# Designing a minibinder against bacterial guanylate kinase

Target, bacterial guanylate kinase: MPERGLLLVVSGPSGAGKGTVIEELFRRRAGLFYSISATTRAPRPGEVDGEQYYFLSKEEFEQEIAQDNMLEYARYCENYYGSPRGPVEDKRAQGLDVILEIEVQGAMKVRHNCADATLVFIMPPSIEELAKRLRGRGTESEDVVRRRLETSKAEIQTASAYDYIVLNDEVERAARDVDCIITAEKLRSQRYTGGFLA

Starting binder: MQELIEVIQALLREVPGEFAGDLYEALQYARERQAAGTPATGAQDRQMEKHFMRVYSALEGLPSPRIQRLLRRLGELAEDWIEEQQ

Backbone model:
Amino acid sequence: MPERGLLLVVSGPSGAGKGTVIEELFRRRAGLFYSISATTRAPRPGEVDGEQYYFLSKEEFEQEIAQDNMLEYARYCENYYGSPRGPVEDKRAQGLDVILEIEVQGAMKVRHNCADATLVFIMPPSIEELAKRLRGRGTESEDVVRRRLETSKAEIQTASAYDYIVLNDEVERAARDVDCIITAEKLRSQRYTGGFLA
Amino acid sequence: MQELIEVIQALLREVPGEFAGDLYEALQYARERQAAGTPATGAQDRQMEKHFMRVYSALEGLPSPRIQRLLRRLGELAEDWIEEQQ
Repeated sequence: MPERGLLLVVSGPSGAGKGTVIEELFRRRAGLFYSISATTRAPRPGEVDGEQYYFLSKEEFEQEIAQDNMLEYARYCENYYGSPRGPVEDKRAQGLDVILEIEVQGAMKVRHNCADATLVFIMPPSIEELAKRLRGRGTESEDVVRRRLETSKAEIQTASAYDYIVLNDEVERAARDVDCIITAEKLRSQRYTGGFLA
Repeated sequence: MQELIEVIQALLREVPGEFAGDLYEALQYARERQAAGTPATGAQDRQMEKHFMRVYSALEGLPSPRIQRLLRRLGELAEDWIEEQQ
């Protein structure tokens, strides 16, 4: 009998390595689902409803907004995009743990709209190491890197609002910590349904 | 791609730092695509689209006419880039 899966919101500052930790988590743990966004744009060649996006009409999307069925959404290029509550809940009902990878500002919106989401902040090992990672890419000027670091410091100040902080000193170790969080969240007393407490 | 990067950089000069995170993610991605020099896959197009959606969401409420003009330009350039990948 499948337990209802988690909604795991993974956030962190630019350069923290969120994507790589999530990729490693998917290699280690079965039963995960990467959240699929909804959009009102038409599918492009090769796109399939429910694979790249859930493709909705503008009217359907606006009805979902009015019914509080979007965890978050935005308008872009005359179309809507968002994270739909319904499909997330459907996957959770199937027993899948849903991973929503978003930036810090987006994570706070989801916190507001979904009280039972588990928020995980991916922390870089230090500001010095973050600076090294940003400079080592070689794609940005020193002025841009400096401003990115100030933005990252501000984002790090919000880490205490998250349920968990995971240090990304090594991708494999960080992914193990996230895997442990998923396991531990499923053991919370509030989720216990065993007969001994009836 | 270069014009897209220039608009992102112009936005970074205009926005308060608390709104800048999504712009930095978009800039990094655009730079990586420019450096790669290869046609984007459909997945890479969608990732760029996701970045621009987040930028637009973060900034569309800001009252500055310069920011709003730059956002419109960003949307036009992003749309053109995606069409070129078709």

Every structure and binding outcome described here is a computed prediction, not a measurement.

## The helical faces and their edges

The first mutant combines E25Y in binder helix 2 with I82Y in helix 4, and is expected to reduce affinity. In the starting design, E25 hydrogen-bonds to target S14 and forms a salt bridge with target R148, while I82 rests against target R44. The mutant cannot be placed reliably on the target. Lost charge or added bulk could be responsible, and neither edit is kept.

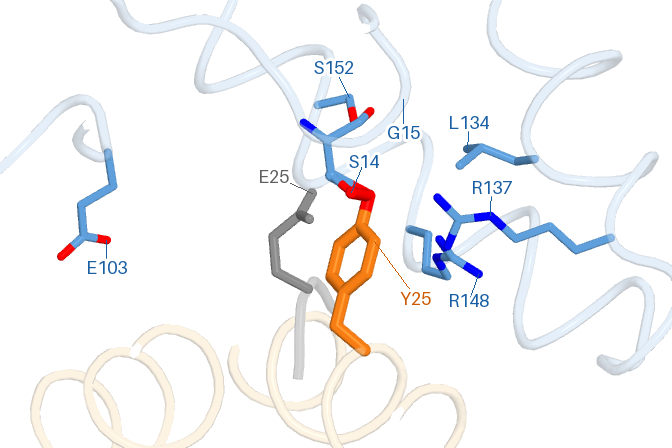
E25Y near target S14, E103, R137 and R148, with the old side chain gray, the new one orange and target residues blue. Dashes in these pictures mark polar contacts in a single prediction; a bond that most other predictions lack is treated as absent in the text.

For G75A in helix 4, the predicted effect is negative. The glycine only grazes target C77, yet adding a methyl group leaves the binding arrangement uncertain. There may be little room for a side chain here, and glycine stays.

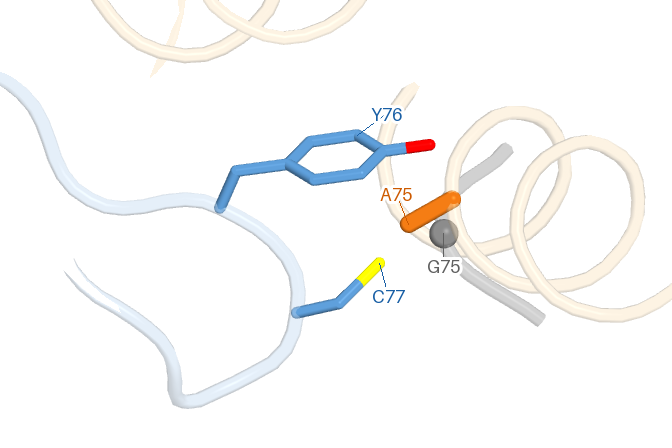
G75A beside target Y76 and C77.

Pairing R31Y in helix 2 with K50V in helix 3 is expected to reduce affinity. Binder R31 forms a salt bridge with target E140, and K50 lightly contacts target Y34 and E101. Both edits remove a positive charge near an acidic residue, but without a dependable model of the complex, the cause remains open.

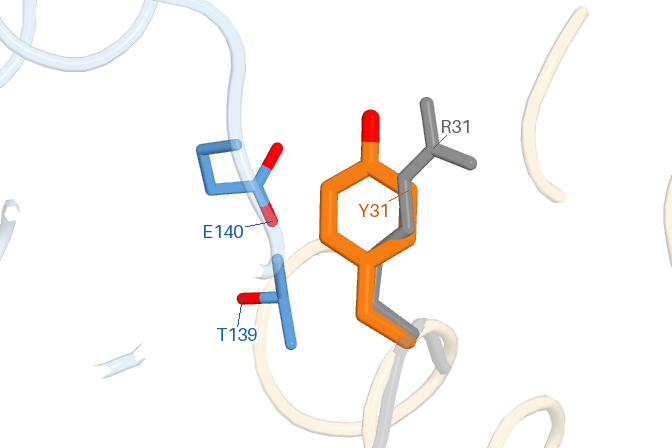
R31Y near target T139 and E140, with the mutant overlaid on the earlier design's pose.

R13D, in helix 1, has a neutral predicted effect. The arginine has no persistent partner on the target, whereas aspartate pairs with target R147. Elsewhere, binder Y56 loses its packing against target R75, which may offset the new salt bridge. The starting sequence remains the best design so far.

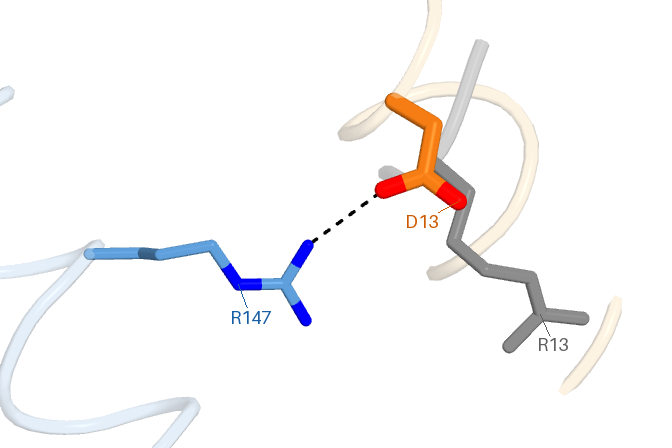
R13D beside target R147.

With F19H in helix 2 and R46D in helix 3, the predicted effect is negative. Binder F19 merely brushes target Q105, but R46 forms a salt bridge with target E47 and lies against target Q52 and Y53. Aspartate would turn that attraction into repulsion. This is a plausible cause, although the mutant's placement is uncertain and F19H may contribute.

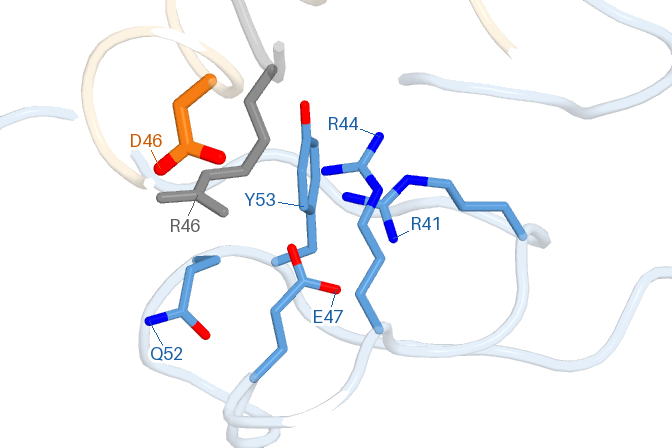
R46D among target R41, R44, E47, Q52 and Y53.

## Helix 2 and the target's arginine cluster

Y24Q and Q28D together are expected to reduce affinity. The ring of binder Y24 lies across target V144, R147, R148 and T151, while Q28 hydrogen-bonds to target R137 and R148. No convincing complex emerges for the mutant, and this comparison alone cannot separate the loss of the ring from the added charge.

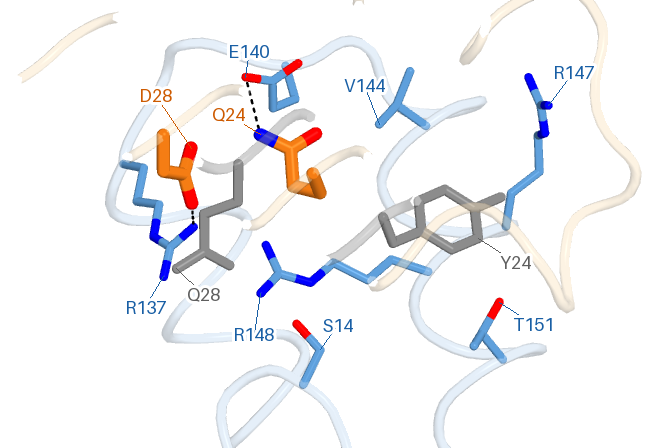
Y24Q and Q28D with target R137, V144, R147, R148 and T151.

A negative effect is predicted for Q28F combined with G75I. Phenylalanine cannot make the glutamine's hydrogen bonds to the target arginines, and isoleucine puts a branched side chain near target C77, where even alanine is disfavored. Either could explain why this mutant has no well-defined binding arrangement.

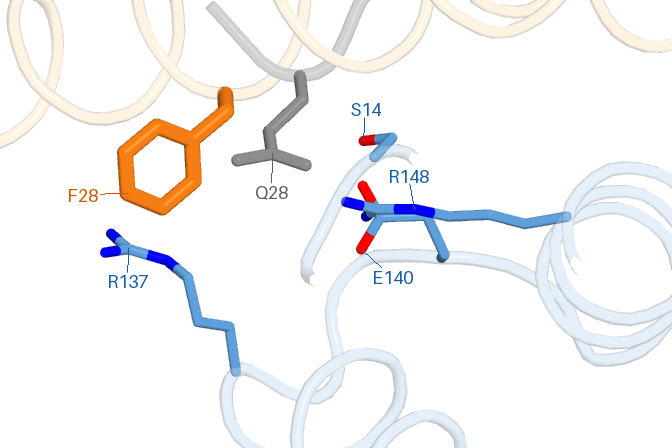
Q28F near target S14, R137, E140 and R148.

The mutant carrying Y24F and R31Q is expected to leave affinity about the same. Binder F24 preserves the tyrosine's packing and adds a backbone hydrogen bond with target R148, suggesting that the hydroxyl is dispensable. Q31 gives up the salt bridge to target E140. Binder A20 and A58 gain packing against target T151 and Q105, respectively, while binder I82 loses its packing against target R44. Neither edit is carried forward.

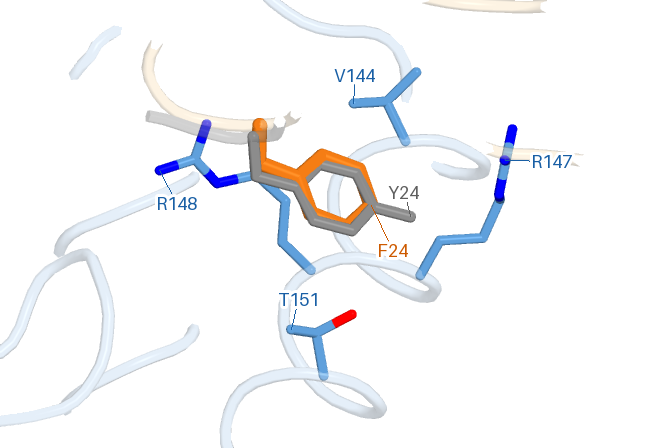
Y24F against target V144, R147, R148 and T151.

On its own, Q28D is expected to enhance affinity. Hydrogen bonds to target R137 and R148 become salt bridges, as suits a carboxylate facing positive side chains. That attraction apparently outweighs the like charge of nearby target E140, along with the loss of binder E25's bridge to target R148 and binder Y24's packing against target R147. The result also points to Y24Q as the liability in the earlier pair. The Q28D mutant becomes the best design so far.

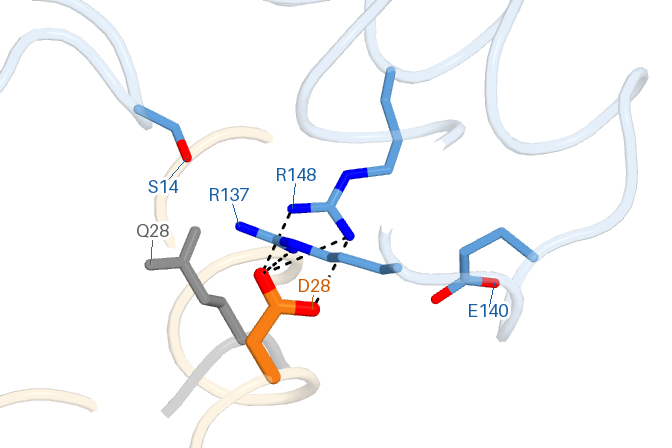
Q28D with target S14, R137, E140 and R148.

## Helices 2 and 3 around target T151 and E103

Adding G17V in helix 2 and S57A in helix 3 has a positive predicted effect. Binder V17 retains the backbone hydrogen bond to target T151 and supplies a side chain that packs against target E150. S57 makes only glancing contacts with target E72, A74, E103 and K109, so its hydroxyl may be cheap to lose; alanine still skims A74 and E103. Both edits are kept, though their separate contributions are unknown.

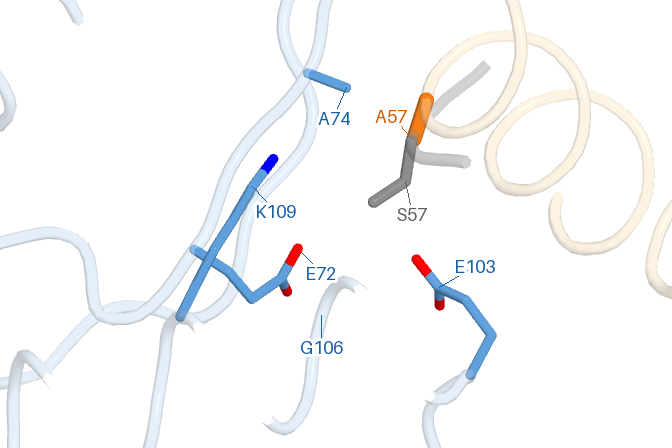
S57A near target E72, A74, E103, G106 and K109.

A20H with the reversion D28Q, both in helix 2, is expected to reduce affinity. Binder A20 fits against target T151, whereas the larger histidine finds no lasting contact. Q28 trades the salt bridges to target R137 and R148 for hydrogen bonding and packing with R137 alone. Among other shifts, binder E25 pairs with target R137, but binder R31 loses target E140 and binder R54 approaches the like-charged target K18. A20 and D28 stay.

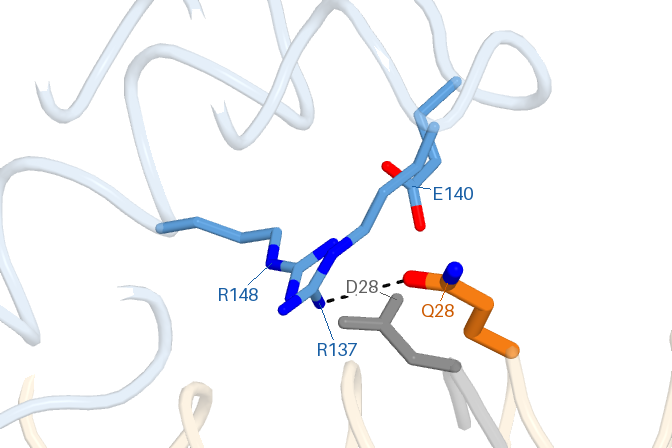
D28Q beside target R137, E140 and R148.

Little change in affinity is predicted for V17A with F19L. Binder A17 keeps both the packing against target E150 and the backbone hydrogen bond to target T151, so a methyl group seems sufficient. L19, like the phenylalanine, scarcely reaches target Q105. The best design so far retains V17 and F19.

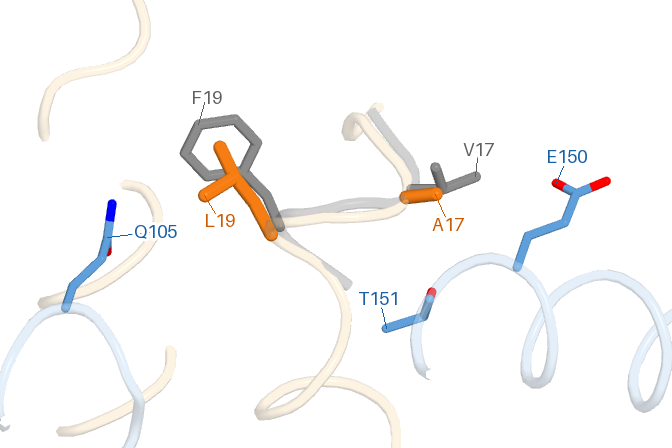
V17A and F19L with target Q105, E150 and T151.

D22Q in helix 2 and A58V in helix 3 are together expected to enhance affinity greatly. Binder D22 holds a negative charge close to target E103, while neutral glutamine packs against that residue. V58 turns a marginal contact with target Q105 into packing against both E103 and Q105. Binder R54 now lies against target I102 and forms a salt bridge with target E103, and binder E18 gains a backbone hydrogen bond to target Q105. Relieved repulsion and a closer fit may both contribute, and both edits are carried forward.

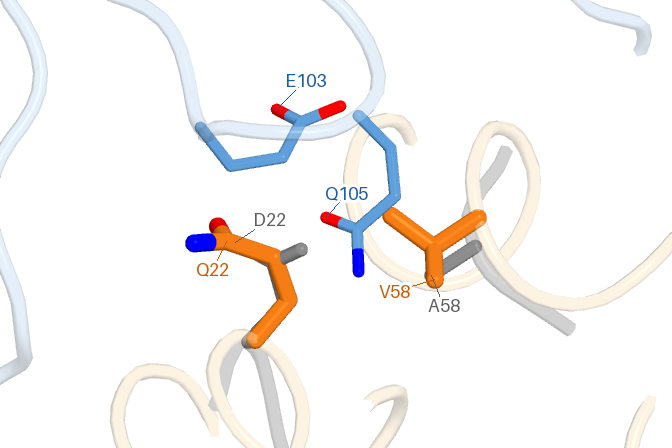
A58V and D22Q beside target E103 and Q105.

## Helix 3 and the target's R41 to Y53 region

The predicted effect of D28K with R46M is negative. Lysine brings a positive charge to the binder position facing target R137 and R148, and it makes no stable contact. M46 preserves packing against target Q52 and Y53 but cannot form the salt bridge with target E47. Each edit removes charge pairing, so either may account for the result.

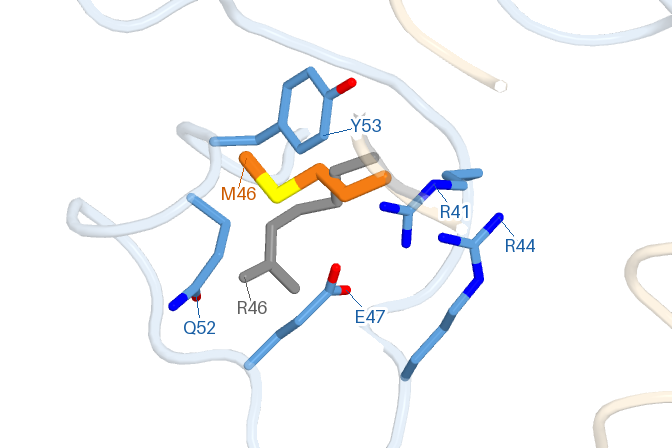
R46M among target R41, R44, E47, Q52 and Y53.

Combining V17K with R46E is expected to reduce affinity. Binder K17 adds a salt bridge to target E150, though it no longer packs against target T151. E46 faces the like charge of target E47 and loses the packing against target Y53. The charge reversal is the likelier cause, consistent with the other replacements of R46, but it is not tested alone. V17 and R46 remain.

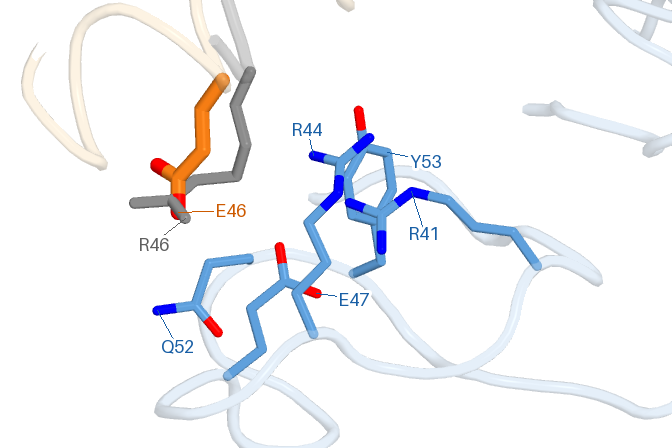
R46E near target R41, R44, E47, Q52 and Y53.

## Helix 3 and the target's strands

D45V in helix 3 and E60L in the following loop have a positive predicted effect. Binder position 45 only grazes target R44 before and after the edit. E60 rests against target A74, whereas L60 makes slight contact with target R75. Both edits replace an acid with a hydrophobic side chain, but the contacts do not explain the gain. Both enter the best design so far.

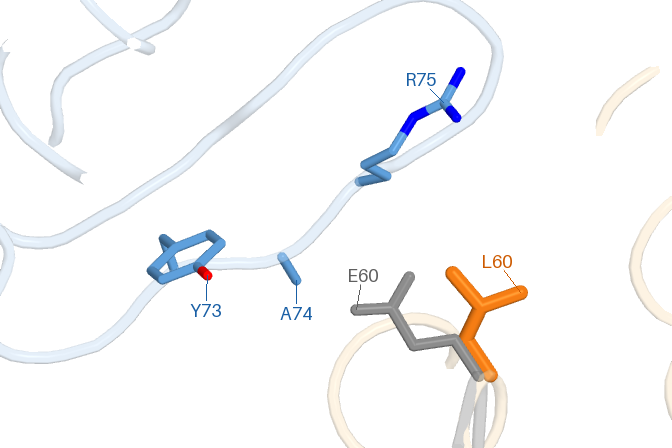
E60L beside target Y73, A74 and R75.

The mutant with R31Q in helix 2 and F52A and M53V in helix 3 is expected to enhance affinity. Although smaller, binder A52 still packs against target Y76, and V53 against target Y76 and Y81. Binder E79 exchanges its contact with target C77 for packing and a hydrogen bond with target Y76, while binder E49 gains packing against target Y53. The shorter side chains may let the helices settle more favorably, offsetting the salt bridge to target E140 that R31Q removes. All three edits are kept, with none individually credited.

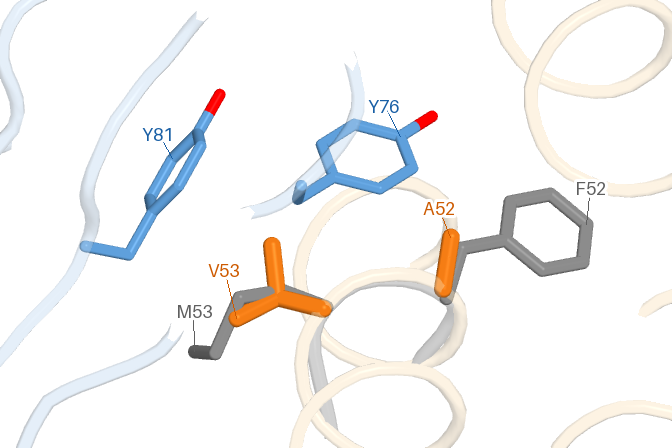
M53V and F52A against target Y76 and Y81.

## The whole interface

The best design overall carries G17V, D22Q, Q28D, R31Q, D45V, F52A, M53V, S57A, A58V and E60L. Relative to the starting design, the predicted effect is strongly positive, and the interface is modeled with confidence.

Final binder: MQELIEVIQALLREVPVEFAGQLYEALDYAQERQAAGTPATGAQVRQMEKHAVRVYAVLLGLPSPRIQRLLRRLGELAEDWIEEQQ

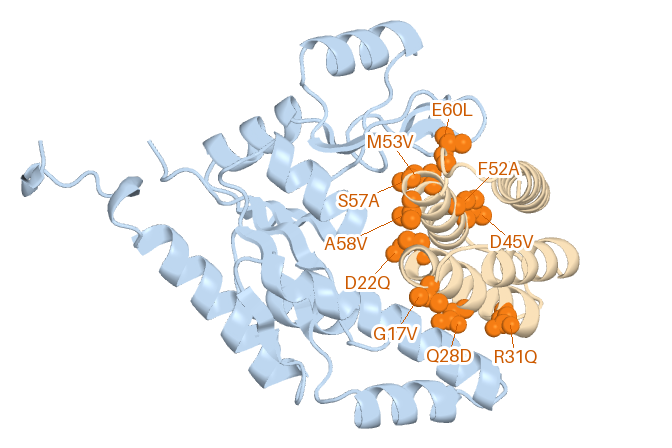
The final complex, with the target pale blue, the binder pale orange and side chains that differ from the start as orange spheres.

On binder helix 2, the predictions favor aspartate at position 28 to meet target R137 and R148, and an aromatic ring at 24 to lie against target R148 and T151. Binder E25 hydrogen-bonds to target S14. Valine or alanine at 17 and a small residue at 20 suit the surface at target E150 and T151. Around target E103, the favored binder combination is neutral Q22, hydrophobic V58 and positive R54.

On helix 3, they favor arginine at 46, which offers both charge for target E47 and packing for target Q52 and Y53. Binder E49, though never varied, is central to the modeled interface, pairing with target R41 and R44 and hydrogen-bonding to target Y53 and Y81. Its neighbor K50 hydrogen-bonds to target Y34. Compact hydrophobic residues at binder positions 52 and 53 join Y56 and E79 around target Y76.

The predictions argue against enlarging binder G75. Less directly, because the evidence comes from combined edits, they disfavor losing the ring at 24, placing bulky rings at 20, 25 or 28, putting a positive charge at 28, or removing the one at 46. The salt bridge from binder position 31, by contrast, appears expendable.